# Mutations in a nanobody modelled against a Microbacteriaceae thioesterase

The starting design was a 116-residue nanobody (VHH), seated through its CDR loops on a Microbacteriaceae thioesterase. All structures and outcomes were computed, and none was checked by experiment. Numbering is sequential along each chain and follows no antibody scheme.

Target sequence: MNNGAYLANLDHARQELVVRTGLWKRMRDAGMYPVVGAQTIAYRKSLKLGQRYVIESRFLGLDDRAAYLEQRFVVDGEVFARAYVQGRFLYDRGGTVPMDELSRVSGMDPATHPIPAWLHDWAAQIRLPGTRTPTPSTWD

Starting design: EVQLVESGGGLVQAGGSLGLSCSASGLTVSNYVMGWYRQAPGKQREFVARIYPDGFTTYADTVKGRFTISRDNAKNTVYLQMNSLKPEDTAVYYCSSFLPFGPIYWGQGTLVTVSS

Computed backbone of the complex, before any changes:
Amino acid sequence: MNNGAYLANLDHARQELVVRTGLWKRMRDAGMYPVVGAQTIAYRKSLKLGQRYVIESRFLGLDDRAAYLEQRFVVDGEVFARAYVQGRFLYDRGGTVPMDELSRVSGMDPATHPIPAWLHDWAAQIRLPGTRTPTPSTWD
Amino acid sequence: EVQLVESGGGLVQAGGSLGLSCSASGLTVSNYVMGWYRQAPGKQREFVARIYPDGFTTYADTVKGRFTISRDNAKNTVYLQMNSLKPEDTAVYYCSSFLPFGPIYWGQGTLVTVSS
């Protein structure tokens, strides 16, 4: 399975998760939608063409900007790949959803649903400036 | 491979009507959140209309009552019926598709020009 196929399958599994948990309807009713802000994936064993696997997905928690999910490709109970996904929330009308509204819609709270410390560090290290801030490409 | 191809753009007088189509391949429109966005010259792309897998629709306030999003699942096509057009509706219209917590796919766009 190529890297693009891994990410595409993770996208579909996240849709299944938000439908199953009722988050999809709550977000839609609140006029908001979730997008991927960033993701990381680690490959342990290669998935072969035609190999049977499942994708396990769960919400991990929130920081001050985003929700985080963990996803795993599993073959016979063994993890073949693992991903972490930063989900950001936008309004249909434009703009980023504030944390108090996100907490209300998601039923999660950053204080009671913290993310692992390394995810905080990762999120801080990979953050890009907002689209209104010039971000020229340089190697420095 | 996802492809979204818009058609139906053109020149229309204010107060007129125009129907846009978005033909999809590489996805099934009834399984995705399908939408229309628009971008006028020098402006940011803005939301116009969205149809969800269960058939629920949402609209930007600026187009409510004038525009209708719909789909034909047998033709794998999404439509935008635009009525009572105004010069401020002039823009390139983009078809979009996404899944929750996923990337947004975009078409190439179709130009709509509304003359006064």

In CDR3, Leu99 and Pro100 lay along a target helix, while Phe101 reached among the target's Arg14, Val18, Pro34, Phe59, Leu69, Gly87 and Phe89. CDR1 met the target's His12 and Trp24, and CDR2 formed salt bridges with its Arg28 and Asp92. Each later design carried mutations to the best nanobody so far, called the parent, and was compared with it.

## Design 1: tyrosine 52 to glutamate

Mutating tyrosine 52 to glutamate in CDR2 improved predicted binding. The tyrosine had rested against the target's Trp24 and Arg28. Glutamate kept both contacts, adding a hydrogen bond to Trp24 and a salt bridge to Arg28, while the binder's Asp54 lost its own bridge to that arginine. A carboxylate able to engage both residues probably suited the site better. This design became the parent.

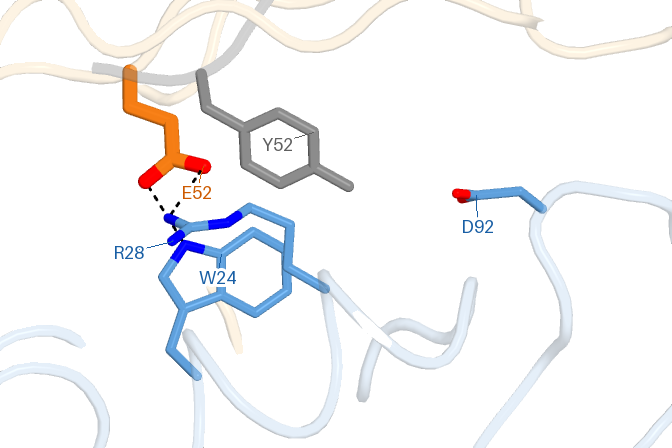
Tyrosine 52 to glutamate near Trp24, Arg28 and Asp92, with the old side chain gray, the new one orange and target residues blue. Only one of the repeated predictions is pictured each time, with dashes for its possible hydrogen bonds; only those that persist from model to model count as bonds in the text.

## Design 2: phenylalanine 101 to tyrosine, proline 103 to valine

With phenylalanine 101 changed to tyrosine and proline 103 to valine, the nanobody was far less likely to bind, by the model, and could not be placed reliably. Phe101 had filled a largely nonpolar pocket and hydrogen-bonded through its backbone to the target's Arg14 and Pro34; Pro103 had touched the target's Asp11. Burying a hydroxyl or loosening CDR3 could each have been costly. Neither mutation was kept.

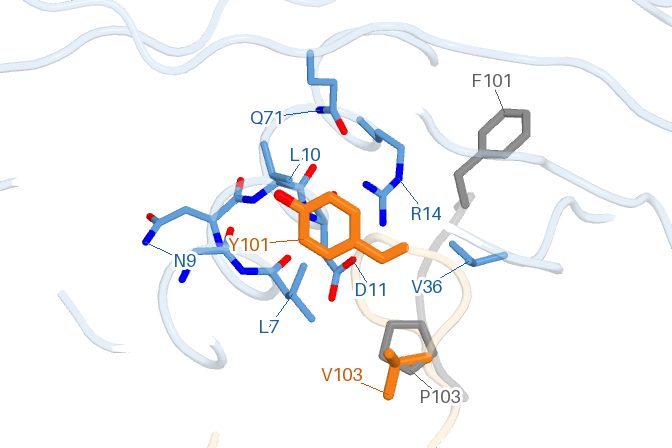
Phenylalanine 101 to tyrosine and proline 103 to valine, overlaid on the parent's pose near the target's Asp11, Arg14 and Val36.

## Design 3: phenylalanine 56 to threonine

Predicted binding was essentially unchanged by mutating phenylalanine 56 to threonine. The CDR2 ring had leaned on the target's Arg28, whereas threonine made no consistent contact, suggesting that the ring contributed little. The parent was retained.

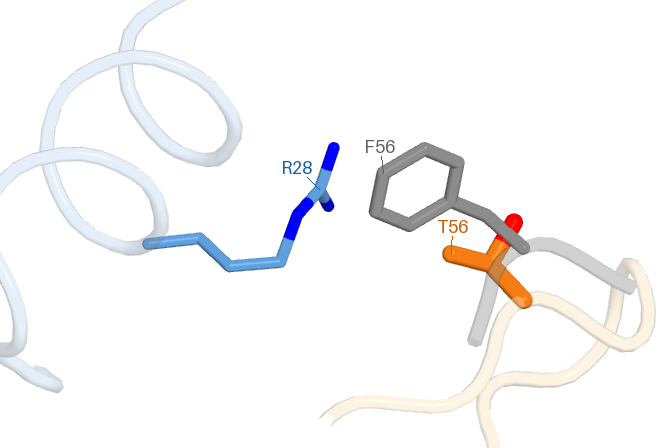
Phenylalanine 56 to threonine beside the target's Arg28.

## Design 4: proline 53 to aspartate, phenylalanine 98 to arginine

Proline 53 to aspartate, combined with phenylalanine 98 to arginine, underperformed badly in silico and left the binding position uncertain. Pro53 in CDR2 had only grazed the target's Gln15, but Phe98 in CDR3 had nestled against its Trp24 and Tyr33. A charge in that aromatic patch may have been unfavorable, although a change in CDR2 shape could also have contributed. Both mutations were dropped.

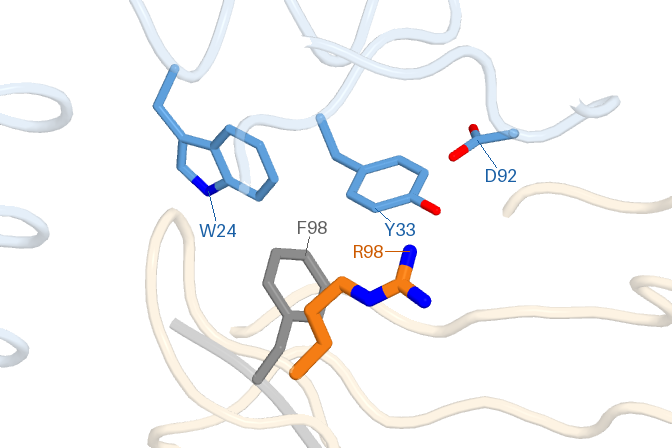
Phenylalanine 98 to arginine near the target's Trp24, Tyr33 and Asp92.

## Design 5: tyrosine 32 to serine, leucine 99 to asparagine

Changing tyrosine 32 to serine and leucine 99 to asparagine made predicted binding much weaker, and no dependable complex emerged. Tyr32 in CDR1 had covered the target's His12, and Leu99 had spanned Asp11, His12 and Gln15 on the same helix. The small polar replacements plausibly left this face too exposed, but their effects were not separated. The parent stood.

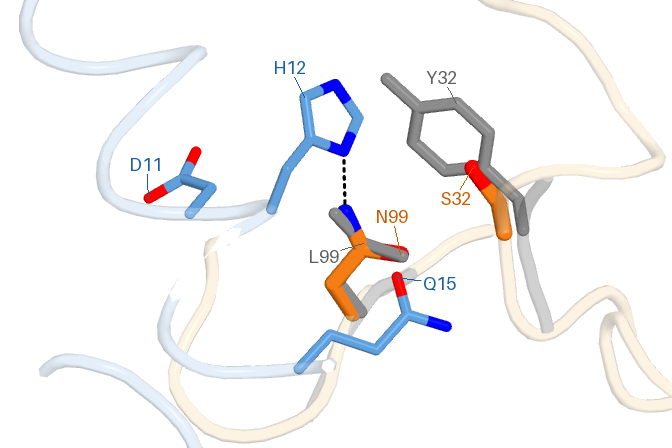
Leucine 99 to asparagine and tyrosine 32 to serine by the target's Asp11, His12 and Gln15.

## Design 6: proline 100 to phenylalanine, phenylalanine 101 to leucine

The design pairing proline 100 to phenylalanine with phenylalanine 101 to leucine came out ahead in the prediction. Pro100 had touched the target's Gln15, Val18, Trp24 and Pro34. Phe100 kept these, extended to Arg14, Met27 and Phe89, and made backbone hydrogen bonds to Arg14 and Gln15. Leu101 retained its backbone bond to Arg14 but not to Pro34, and lay against the target's Pro34, Val85, Gly87 and Phe89.

Nearby, the binder's Phe98 traded the target's Tyr33 for Pro34, and Ile104 left the target's Val35. Moving the ring one position earlier may have filled the pocket better, with leucine making room. Both mutations were carried forward.

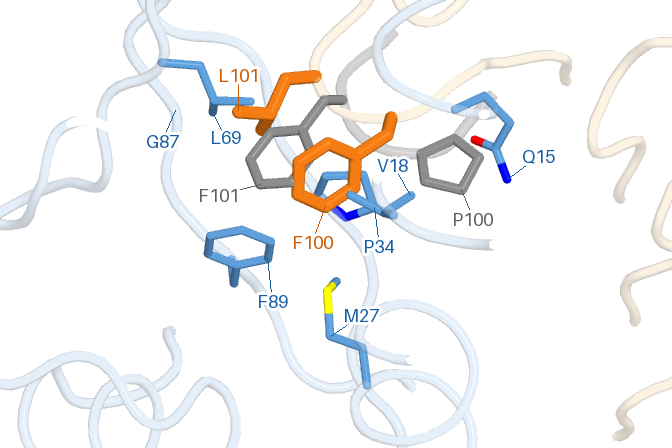
Proline 100 to phenylalanine and phenylalanine 101 to leucine among the target's Gln15, Val18, Met27, Pro34, Leu69, Gly87 and Phe89.

## Design 7: threonine 58 to valine

Threonine 58 to valine came out about level with the parent in the prediction. This CDR2 threonine had lain at the fringe of the target's Arg28 and Asp92. Valine, similar in size but nonpolar, settled against Arg28 without evident benefit and was not adopted.

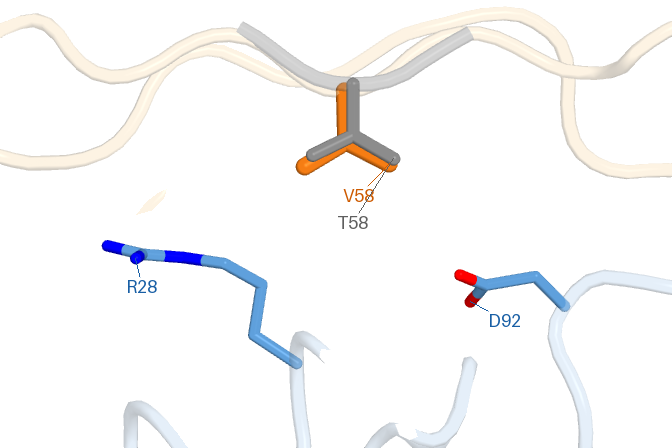
Threonine 58 to valine near the target's Arg28 and Asp92.

## Design 8: asparagine 31 to aspartate, glycine 102 to serine

Predicted binding was stronger after mutating asparagine 31 to aspartate and glycine 102 to serine. Residue 31 in CDR1 only brushed the target's His12, before and after. Gly102 had skimmed the target's Asp11, Arg14 and Val36, whereas serine sat firmly against Asp11. The binder's Phe100 gained the target's Leu69 and Pro103 gained its Val36, while Leu101 lost Phe89. Serine may have steadied CDR3, but the improvement could be credited only to the pair. This design became the parent.

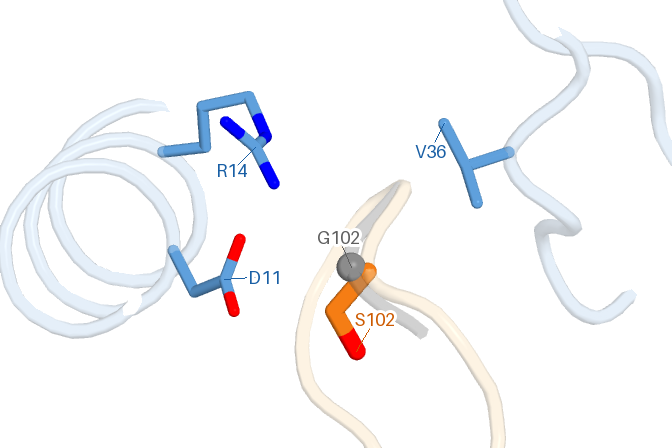
Glycine 102 to serine near the target's Asp11, Arg14 and Val36.

## Design 9: glutamate 52 to tyrosine, phenylalanine 56 to histidine

Glutamate 52 to tyrosine, together with phenylalanine 56 to histidine, sharply reduced predicted binding. Tyr52 still touched the target's Trp24 and Arg28 but lacked glutamate's hydrogen bond and salt bridge, and the binder's Asp54 resumed its bridge to Arg28. His56 met Arg28 as phenylalanine had. The binder's Tyr37 and Phe100 lost the target's Tyr33 and Gln15 side contacts, respectively, while Leu101 regained Phe89. Losing the carboxylate seemed the likelier cause, and neither mutation was kept.

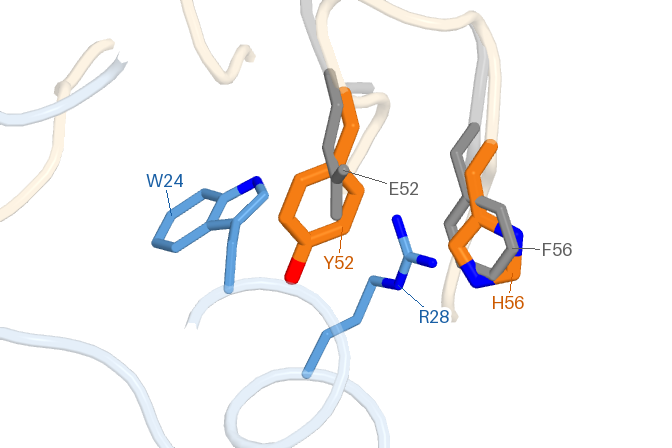
Glutamate 52 to tyrosine and phenylalanine 56 to histidine beside the target's Trp24 and Arg28.

## Design 10: threonine 58 to valine, leucine 101 to phenylalanine

Combining threonine 58 to valine with leucine 101 to phenylalanine fell far behind in the prediction, with no trustworthy placement. Thr58 had been peripheral, whereas Leu101 had fitted against the target's Pro34, Val85 and Gly87. Since valine had been neutral earlier, suspicion fell on the added ring. The parent remained.

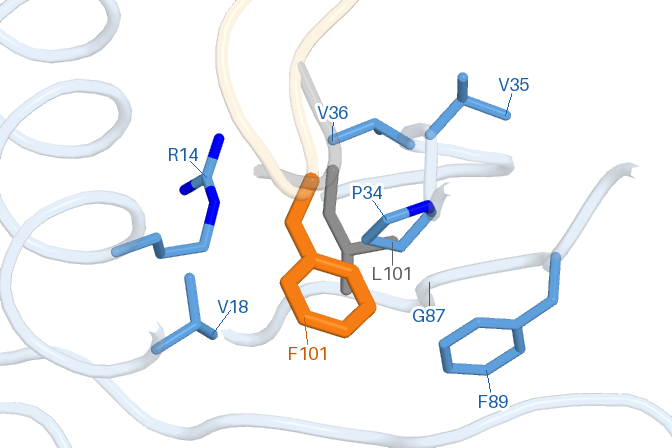
Leucine 101 to phenylalanine among the target's Arg14, Val18, Pro34, Gly87 and Phe89.

## Design 11: leucine 101 to phenylalanine

Leucine 101 to phenylalanine alone made the nanobody much less likely to bind, by the model, which again found no reliable arrangement. This mutation was therefore enough to explain the previous loss. Phe101 had been accommodated beside Pro100, but Phe100 now touched the target's Arg14, Val18, Leu69 and Phe89, all former partners of Phe101. The rings probably competed for the same space. Leucine was retained.

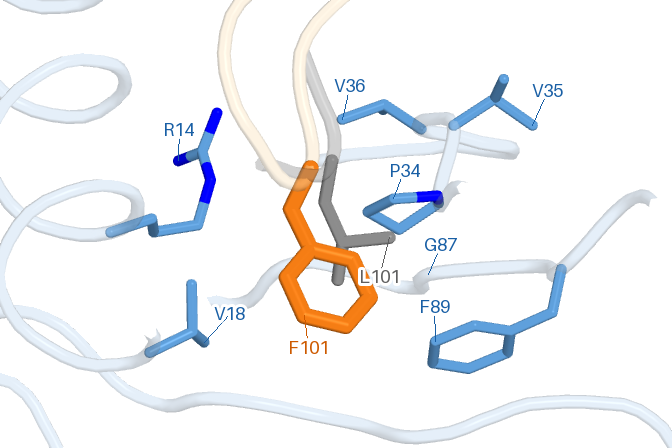
Leucine 101 to phenylalanine near the target's Arg14, Pro34, Val35, Val36, Gly87 and Phe89.

## Design 12: glutamate 52 to tyrosine

On its own, glutamate 52 to tyrosine underperformed by a wide margin in silico. The hydrogen bond to the target's Trp24 and the salt bridge to its Arg28 disappeared again. The binder's Phe98 replaced Tyr37 against the target's Tyr33, and Leu101 moved against Arg14. Asp54 once more bridged to Arg28, but was apparently a poor substitute. Glu52 stayed.

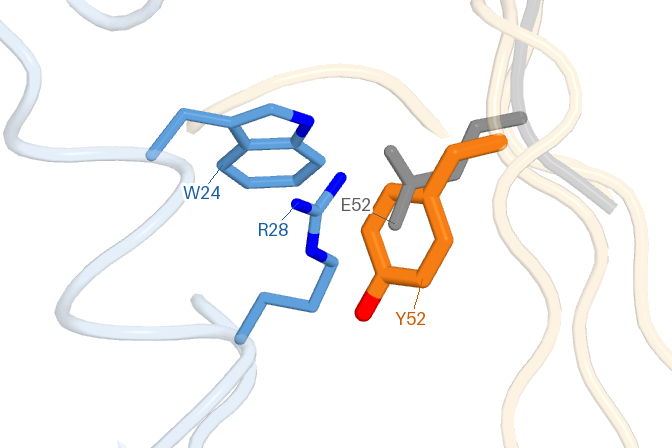
Glutamate 52 to tyrosine beside the target's Trp24 and Arg28.

## Design 13: phenylalanine 100 to isoleucine, proline 103 to valine

Predicted binding was much weaker with phenylalanine 100 mutated to isoleucine and proline 103 to valine. Ile100 held the target's Gln15, Val18, Trp24 and Pro34 but lost Arg14, Met27, Leu69 and Phe89. Val103 touched the target's Val36 as proline had.

The binder's Leu101 gained contacts with Arg14 and Val35 and a backbone bond to Pro34. However, its Val33 and Phe98 left the target's Trp24, and Tyr32 lost its hydrogen bond to His12. Isoleucine probably underfilled the pocket, although Val103 had also appeared in design 2 and could have shared the blame. Both mutations were discarded.

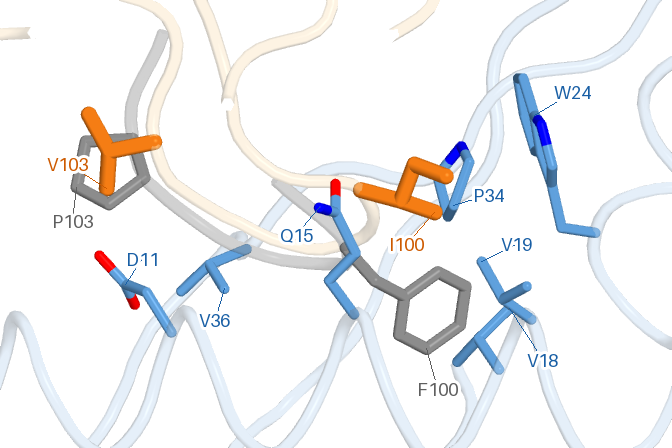
Phenylalanine 100 to isoleucine and proline 103 to valine near the target's Asp11, Gln15, Val18, Trp24, Pro34 and Val36.

## Design 14: phenylalanine 56 to histidine

Phenylalanine 56 to histidine left predicted binding about the same. Either ring rested on the target's Arg28, consistent with a tolerant position and with Tyr52 having caused the loss in design 9. The parent was kept.

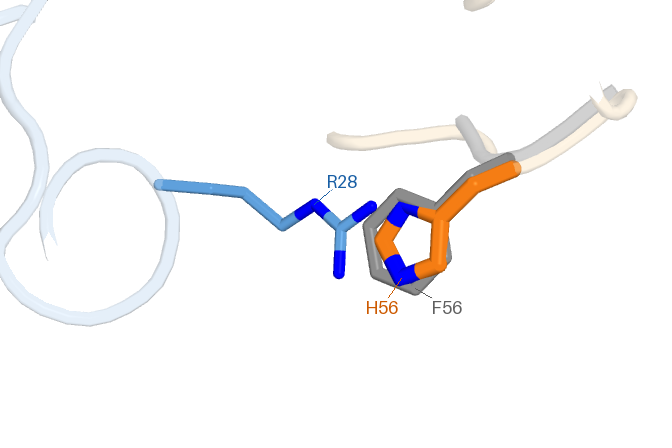
Phenylalanine 56 to histidine beside the target's Arg28.

## Design 15: glutamate 52 to tyrosine, leucine 101 to phenylalanine

Restoring glutamate 52 to tyrosine and leucine 101 to phenylalanine greatly reduced predicted binding, and the model could not settle on a complex. The pair removed the carboxylate that had engaged the target's Trp24 and Arg28 and presumably crowded the pocket near its Pro34. Each mutation had been harmful alone, and neither was adopted.

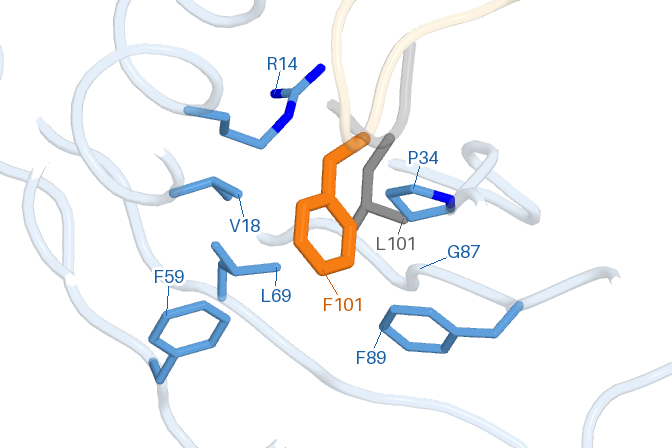
Leucine 101 to phenylalanine among the target's Arg14, Val18, Pro34, Phe59, Leu69, Gly87 and Phe89.

## The final design and the target's preferences

Design 8 was the best overall, carrying Asp31, Glu52, Phe100, Leu101 and Ser102. It far outperformed the starting design in silico, and its interface was predicted with confidence.

Final design: EVQLVESGGGLVQAGGSLGLSCSASGLTVSDYVMGWYRQAPGKQREFVARIEPDGFTTYADTVKGRFTISRDNAKNTVYLQMNSLKPEDTAVYYCSSFLFLSPIYWGQGTLVTVSS

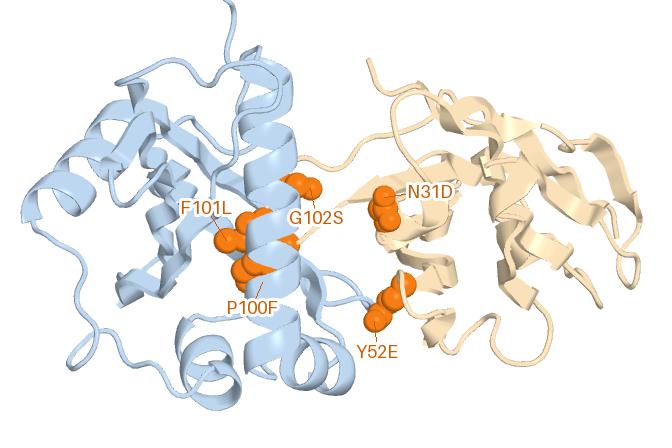
The whole final complex, with the target pale blue, the binder pale orange and side chains that differ from the start as orange spheres.

The predictions favored a large aromatic residue at binder position 100, reaching the target's Val18, Trp24, Met27, Leu69 and Phe89, followed by a smaller aliphatic residue at 101 against Pro34, Val85 and Gly87. They also favored glutamate at 52, engaging the target's Trp24 and Arg28. Asp31 and Ser102 were supported only as a pair, and positions 56 and 58 tolerated the replacements tried without gain.

The clearest things to avoid, by the model, were tyrosine in place of Glu52 and phenylalanines at both 100 and 101. Evidence from paired mutations also favored keeping Tyr32 and Leu99 over the target's His12, Phe98 against its Trp24, and the prolines at 53 and 103, although their individual contributions remained unresolved.